# A nanobody against a Colwelliaceae phosphorelay protein

A phenylalanine on one helix of the target, a phosphorelay protein from Colwelliaceae, stands out in a site otherwise rich in acidic and amide side chains. The binder is a nanobody (VHH) that meets this site with all three CDR loops and part of its framework. All structures and effects on binding here are computational predictions, and none has been measured experimentally.

Target sequence, possibly a single domain: MVIKLSVDGATTVAEIQEFDQALIQGYLENLGVSVVERMLDLYIQQSAIYLQEIEQAIATESQDDWQERCHKMKGAAASVGLMNIHAFMADIEKSTLPWAEKDQLIEQVSELNVEAIERFKVWLAKVS

Starting nanobody: DVQLVESGGGLVQAGGSLRLSCAASGFTFSRRGHYWGRQAPGKGREWVSGIFRSGNKKAYASSVKGRFTISRDNAKNTLYLQMNNLKPEDTALYYCAQFIWVGGGGLVEYWGQGTQVTVSS

The two are predicted to dock like this:
Amino acid sequence: MVIKLSVDGATTVAEIQEFDQALIQGYLENLGVSVVERMLDLYIQQSAIYLQEIEQAIATESQDDWQERCHKMKGAAASVGLMNIHAFMADIEKSTLPWAEKDQLIEQVSELNVEAIERFKVWLAKVS
Amino acid sequence: DVQLVESGGGLVQAGGSLRLSCAASGFTFSRRGHYWGRQAPGKGREWVSGIFRSGNKKAYASSVKGRFTISRDNAKNTLYLQMNNLKPEDTALYYCAQFIWVGGGGLVEYWGQGTQVTVSS
């Protein structure tokens, strides 16, 4: 297997911490665990909508829609402290890759989103 | 690990045809879109053709539209490129590729070693 790196946006070697722990701990201390759980439920609903809209942006080949919906998902992820999703959306939001290549990325975002939500729930149970 | 193995290249006269194959593993083939690229000697990489996750939507570079057809066989995890009416300018190393997001490293493009297509005049 030959691996050749092609980075869209900034290149970094540093690992991204998956959760913004300071943010989430602040929520836990000030609002309580049941509020944080509701914030995650809202994120689950909103991210599903945004991913569907990104797929529609691919189908219509709309760069404006792609950027707008990636931006919204990026913001939603940041709001609940899901830093891997935030970083992924930041890396692709302004991409001008061909639409067939953008299509490859959305399956990956969807898989990562399911995994991040599951890991968030496990992590939240341990810290609260 | 992602593995991409291209085959089916060779020497062909202008006007001829070749069919390229890309055997893929290490990811869920049917749930992803796929694409072919090529690199002519001394030139940068050129995107050639892509097939979307839906399987029925396909895209082509203008230089190959009408001559090349991309397809896939999900049961065999194999991507194909049928190349007809080949021209000397189609001479290149052809590869299939995937973009993978790797966290702190951003997007990484994986491709195999490629398969050489040489079109003689």
């Amino acid at each position: 297997m030959v691996i050749k790196l092609s980075v869209d946006g900034a290149t970094t070697v540093a690992e991204i911490q998956e959760f913004d722990q300071a943010l989430i701990q602040g929520y836990l201390e000030n609002l309580g665990v049941s509020v944080v759980e509701r914030m995650l439920d809202l994120y689950i609903q909103q991210s599903a909508i945004y991913l569907q809209e990104i797929e529609q942006a691919i189908a219509t080949e709309s760069q404006d829609d792609w950027q707008e919906r990636c931006h919204k998902m990026k913001g939603a992820a940041a709001s609940v402290g899901l830093m891997n999703i935030h970083a992924f959306m930041a890396d692709i939001e302004k991409s001008t890759l061909p639409w067939a290549e953008k299509d490859q990325l959305i399956e990956q975002v969807s898989e990562l989103n399911v995994e991040a939500i599951e890991r968030f729930k496990v992590w939240l149970a341990k810290v609260s | 690990d992602v593995q991409l193995v291209e085959s089916g290249g060779g020497l062909v006269q202008a006007g001829g045809s070749l069919r390229l194959s890309c055997a893929a593993s290490g990811f869920t083939f049917s749930r992803r879109g796929h694409y072919w690229g090529r690199q002519a000697p001394g030139k940068g990489r050129e995107w050639v053709s892509g097939i979307f996750r839906s399987g029925n939507k396909k895209a082509y570079a203008s230089s190959v539209k009408g001559r090349f057809t991309i397809s896939r066989d999900n049961a065999k995890n194999t991507l194909y490129l049928q190349m007809n009416n080949l021209k000397p300018e189609d001479t290149a190393l052809y590869y299939c590729a995937q973009f993978i997001w790797v966290g702190g490293g951003g997007l990484v493009e994986y491709w195999g070693q490629g398969t050489q297509v040489t079109v003689s005049s």

Numbering runs sequentially along each chain and follows no antibody scheme. Each round makes one change to the current lead, which is initially the starting nanobody.

## CDR3 against the target's helices

Round 1 makes the change W101R. The binder's W101 rests against target N84, A87, F88, D91 and L112, and it hydrogen-bonds to D91 and, through its backbone, to Q108. The variant ranks far worse and is set aside. The model cannot place it reliably, so its contacts are unknown, but a flexible, charged arginine is probably a poor substitute for a broad ring on this partly nonpolar patch.

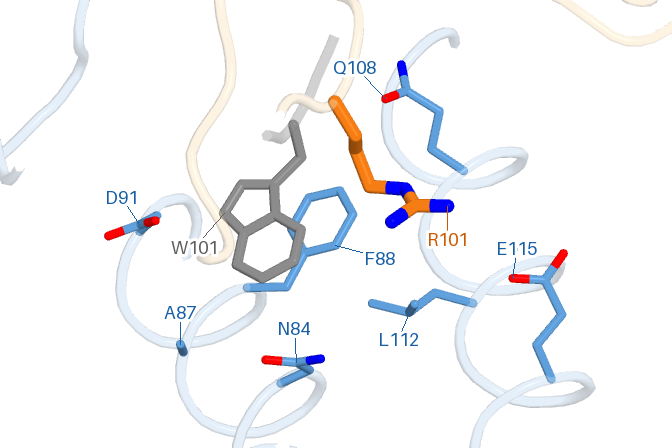
W101R is laid onto the earlier pose near target F88, D91 and L112, with the old side chain in gray, the new one in orange and target residues in blue. These views use one predicted model apiece and draw its polar contacts as dashes; some don't hold up in repeat predictions, and the text doesn't count them.

Round 2 tests I100L at the adjacent binder position, where isoleucine only grazes target Q108. The predicted effect is neutral, and I100 stays. Leucine makes the same marginal contact, which suggests that the target hardly distinguishes the two isomers. Nearby, the salt bridge to target E107 passes from binder R32 to R53.

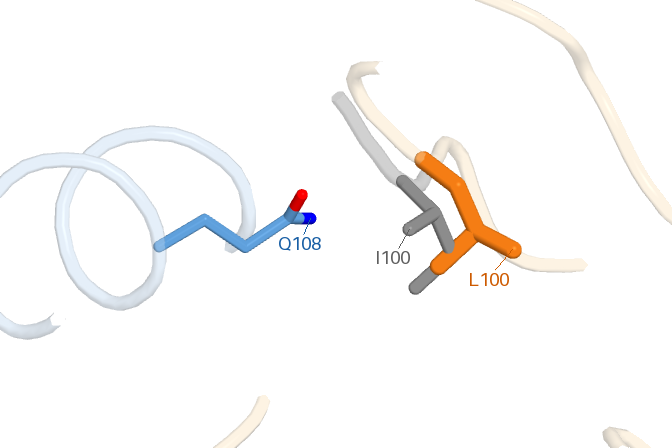
I100L is shown beside target Q108.

## The bases of CDR2 and CDR3

Round 3 introduces G50I in CDR2, replacing a glycine in faint contact with target A100. The variant is inferior by the score and is dropped. I50 packs against target A100 and Q104, but the nanobody shifts. Despite some new contacts, binder R32 loses its salt bridge to target E107, G33 its backbone hydrogen bond to Q104, and W47 its packing on P98. The branched side chain seems to need more room than the original pose allows.

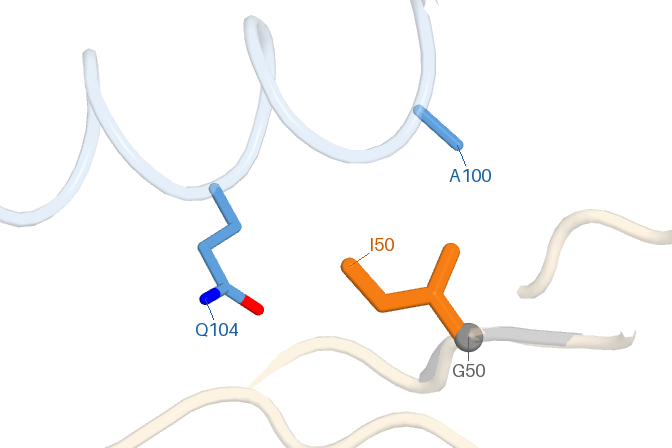
G50I is shown with target A100 and Q104, with the old binder laid onto the new pose.

In round 4, A97V alters a CDR3 residue whose backbone hydrogen-bonds to target Q104. The two designs rank about equally, so alanine remains. Valine has no persistent target contact, binder G33 also loses its bond to Q104, and target E107 again trades binder R32 for R53. The contacts do not explain why the lost bonds cost so little.

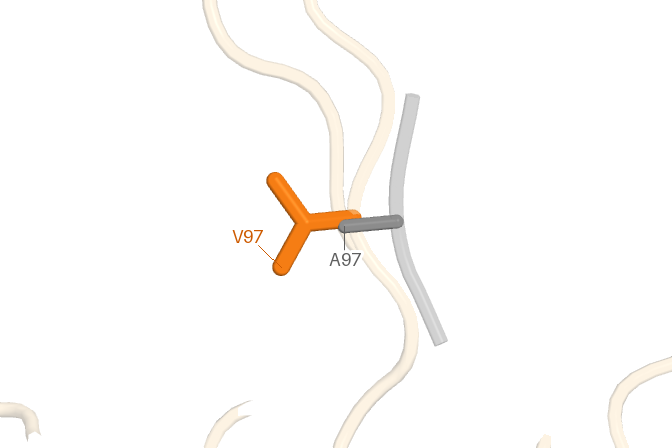
A97V is shown with no target residue close enough to be drawn.

## CDR3 and the target's N-terminal segment

Round 5 makes the change E109M, at a binder glutamate that lightly brushes target K4 and S6. The predicted effect is strongly positive, and the variant becomes the current lead. Methionine itself only skims target L5 and V7. Elsewhere, binder V108 gains packing on target S6, I51 a backbone hydrogen bond to Q104, and R53 a salt bridge to E107, while the hydrogen bonds from binder K57 to target A59 and from F99 to Q104 disappear. An uncharged side chain may suit these nonpolar neighbors better than a carboxylate that needs water, although such light contact does not account for the size of the gain.

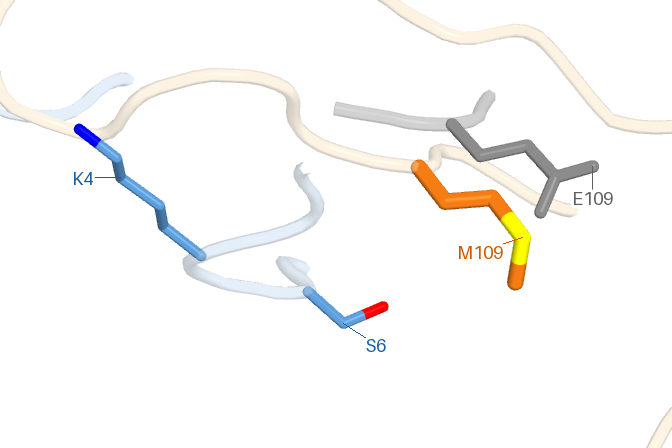
E109M is shown near target K4 and S6.

Round 6 tests V108Y, where the binder's valine lies against target L5 and S6. This change is predicted to destabilize the complex and is not kept. Tyrosine reaches target V2 and K4 instead, and the pose moves. Binder G33 and I51 lose their backbone bonds to target Q104, although F99 regains its own. The ring is probably too large to sit where valine does.

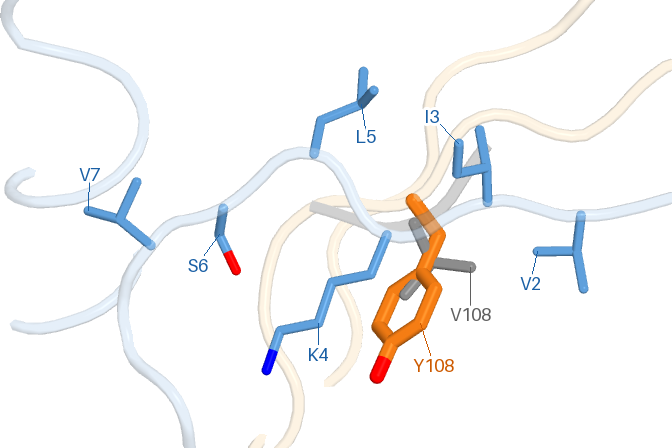
V108Y is shown along target residues V2 through V7.

Round 7 introduces G105L at a binder glycine just within reach of target V13. The variant is superior by the score and takes over as the current lead. Leucine packs against target V7 and V13, with no contacts gained or lost elsewhere. The benefit likely comes from covering nonpolar surface that glycine leaves open.

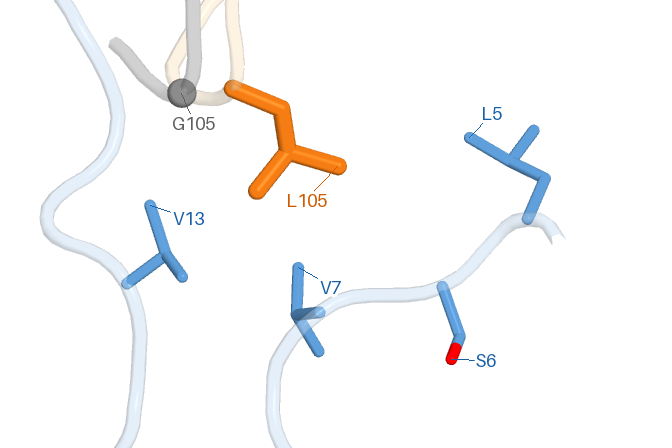
G105L is shown with target L5, S6, V7 and V13.

## The acidic helical surface

Round 8 makes the change R53I in CDR2. The arginine forms salt bridges with target E55, D103 and E107, packs against the latter two, and shares hydrogen bonds with D103 that involve both backbones. The predicted effect is strongly negative, so R53 stays. No dependable pose emerges for the variant. Isoleucine has neither the charge nor the side-chain hydrogen-bond donors that this acidic cluster appears to require.

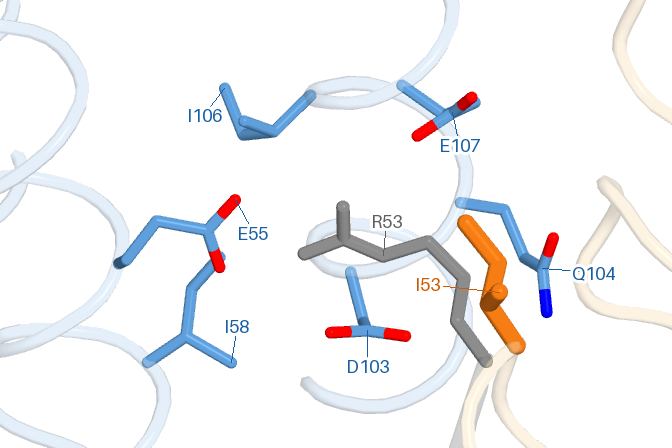
R53I is laid onto the earlier pose near target E55, D103 and E107.

In round 9, G106N replaces a CDR3 glycine that makes only glancing contact with target D91. The variant ranks far worse and is discarded. Asparagine engages D91 no more closely. Binder K57 regains its bond to target A59, but packing is lost between binder W101 and target D91, L107 and I92, and Y110 and I3. Glycine may permit a loop shape that seats these neighbors.

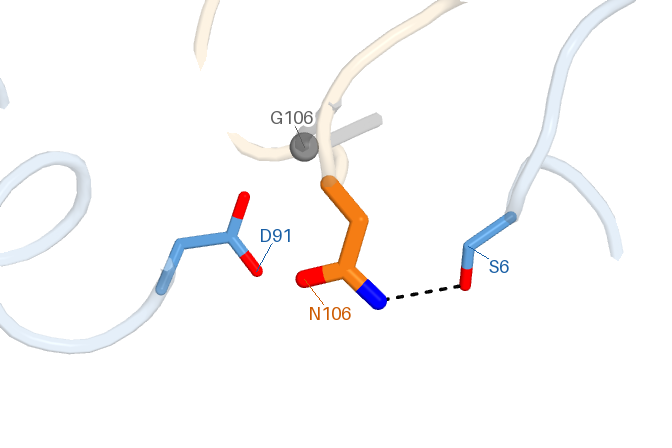
G106N is shown with target S6 and D91.

Round 10 tests R32Y in CDR1, where the arginine now packs against target Q108 and pairs with E111. By the score, the variant is far inferior, and the current lead stands. Tyrosine keeps the packing but cannot form the salt bridge. The nanobody also shifts, separating binder F99 from target E101 and Y110 from I3. The charge pair plausibly helps to hold the binder's orientation.

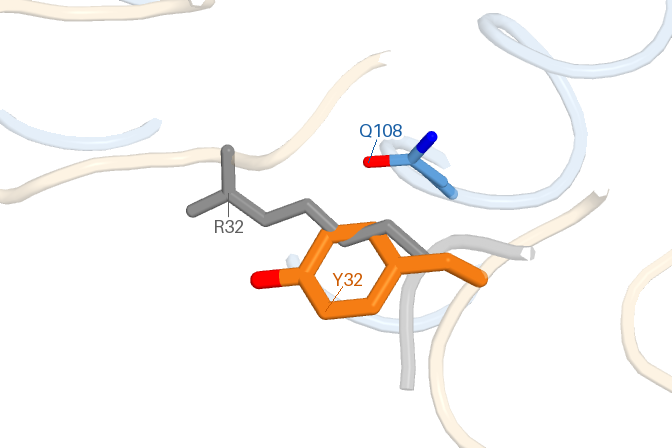
R32Y is shown beside target Q108, with the old binder laid onto the new pose.

## The middle of CDR3 and the CDR2 contact

Round 11 returns to the binder tryptophan that covers target A87, F88 and L112 and bonds to D91, this time with W101L. The change is predicted to destabilize the complex greatly and is rejected. The variant's placement is too uncertain for contacts to be assigned. Since leucine and arginine both fare badly, the patch seems to call for the indole's combination of a flat nonpolar face and a hydrogen-bond donor.

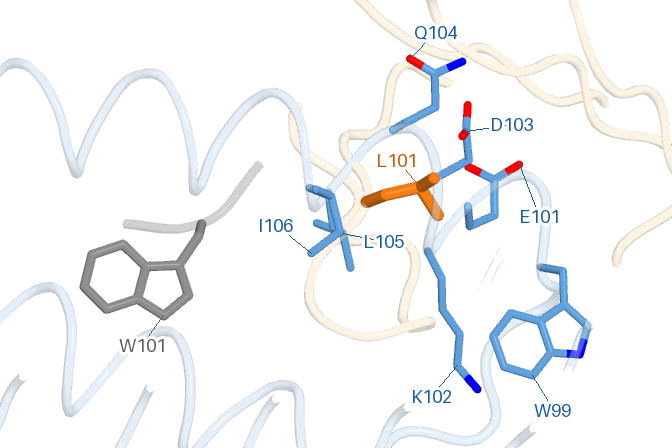
W101L is laid onto the earlier pose, with target W99 and E101 through I106 drawn.

Round 12 introduces I51T at a CDR2 residue that reaches target Q104 through a backbone hydrogen bond. The ranking is essentially unchanged, and isoleucine is retained. Threonine preserves the bond, although binder R53 loses its salt bridge to target E107 and F99 its packing on E101. A contact made by the main chain probably depends little on the side chain.

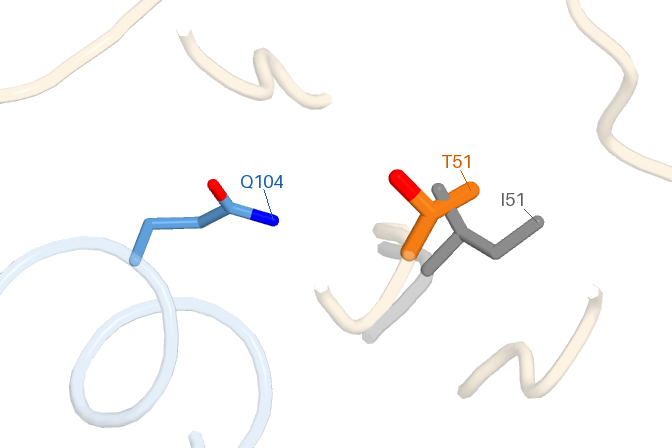
I51T is shown beside target Q104.

Round 13 makes the change G103A, at a CDR3 glycine that grazes target I16. The variant ranks better and becomes the current lead. Alanine lightly touches target V13 and N84, and the salt bridge from binder R53 to target E107 is lost. These contacts offer no clear explanation, but the methyl group may stiffen the loop or fill a small gap.

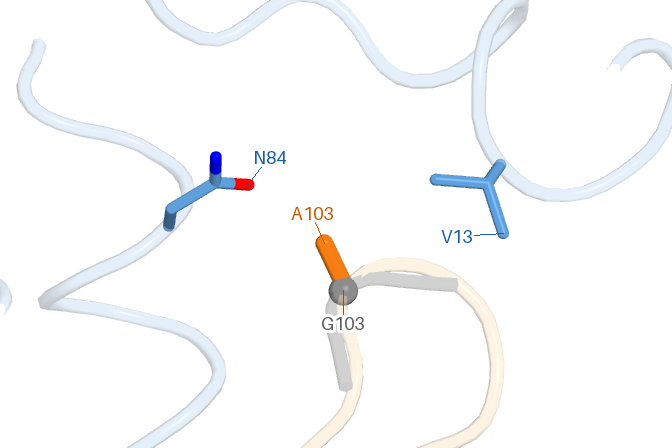
G103A is shown with target V13 and N84.

In round 14, I51L revisits the binder residue whose backbone bonds to target Q104. The predicted effect is negligible, and the change is not carried forward. Leucine keeps the bond, as threonine does, which supports the idea that the backbone does the work here.

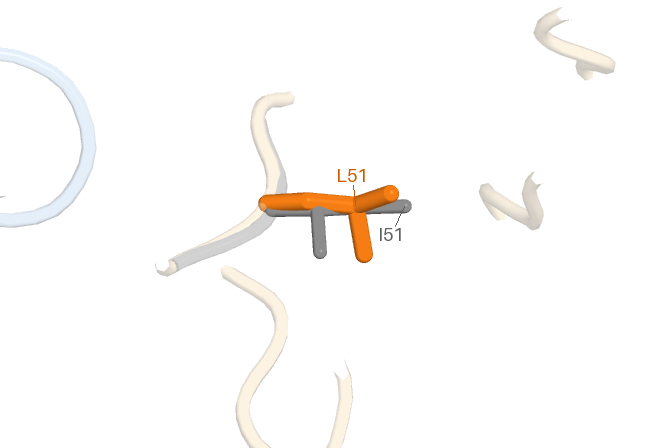
I51L is shown with no target residue near enough to be drawn.

Round 15 tests R53L. In the current lead, this arginine pairs with target E55 and D103, hydrogen-bonds to D103, and packs against D103 and E107. The variant is far inferior by the score, so arginine is kept. As with isoleucine, the model finds no reliable pose, suggesting that aliphatic bulk cannot replace the charged network.

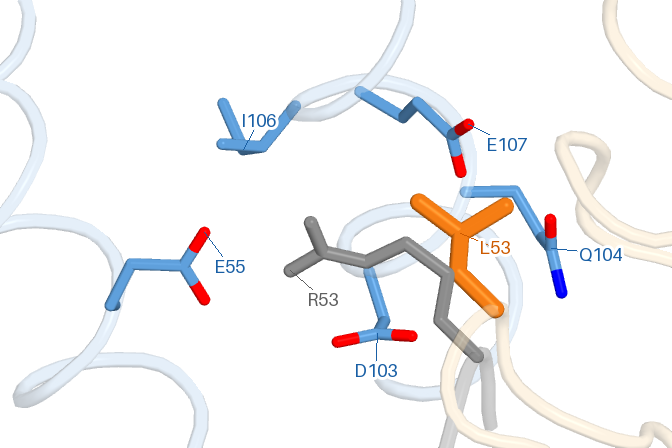
R53L is laid onto the earlier pose near target E55, D103 and E107.

## The interface as a whole

The best design is the one from round 13. It carries E109M, G105L and G103A, ranks far better than the start, and has a confidently predicted interface.

Final nanobody: DVQLVESGGGLVQAGGSLRLSCAASGFTFSRRGHYWGRQAPGKGREWVSGIFRSGNKKAYASSVKGRFTISRDNAKNTLYLQMNNLKPEDTALYYCAQFIWVAGLGLVMYWGQGTQVTVSS

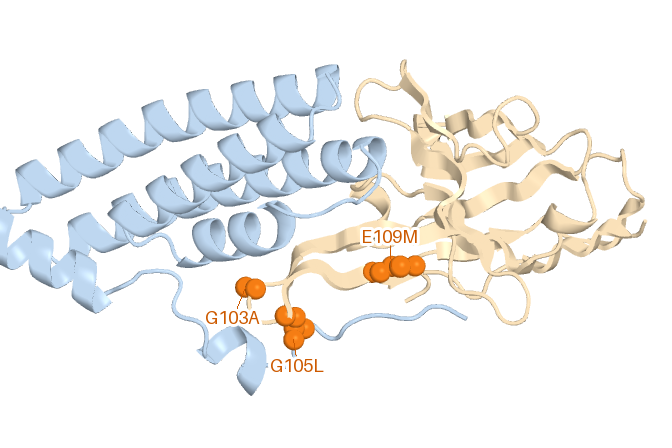
The final complex is shown with the target in pale blue, the binder in pale orange and the side chains that differ from the start as orange spheres.

The predictions favor a binder anchored by one aromatic ring and two positive charges. Binder W101 covers the target patch around F88 and bonds to D91, R53 engages target E55 and D103, and R32 pairs with target E111. Toward the target's N-terminal segment, they favor nonpolar CDR3 side chains: alanine at 103, valine at 108, methionine at 109 and leucine at 105, which rests on target L5 in the final model.

Binder positions 51, 97 and 100 are predicted to tolerate the modest changes tried. The models argue against arginine or leucine at 101, aliphatic residues at 53 and tyrosine at 32. They also disfavor added bulk at 50 and 108, where it shifts the pose, and prefer glycine to asparagine at 106.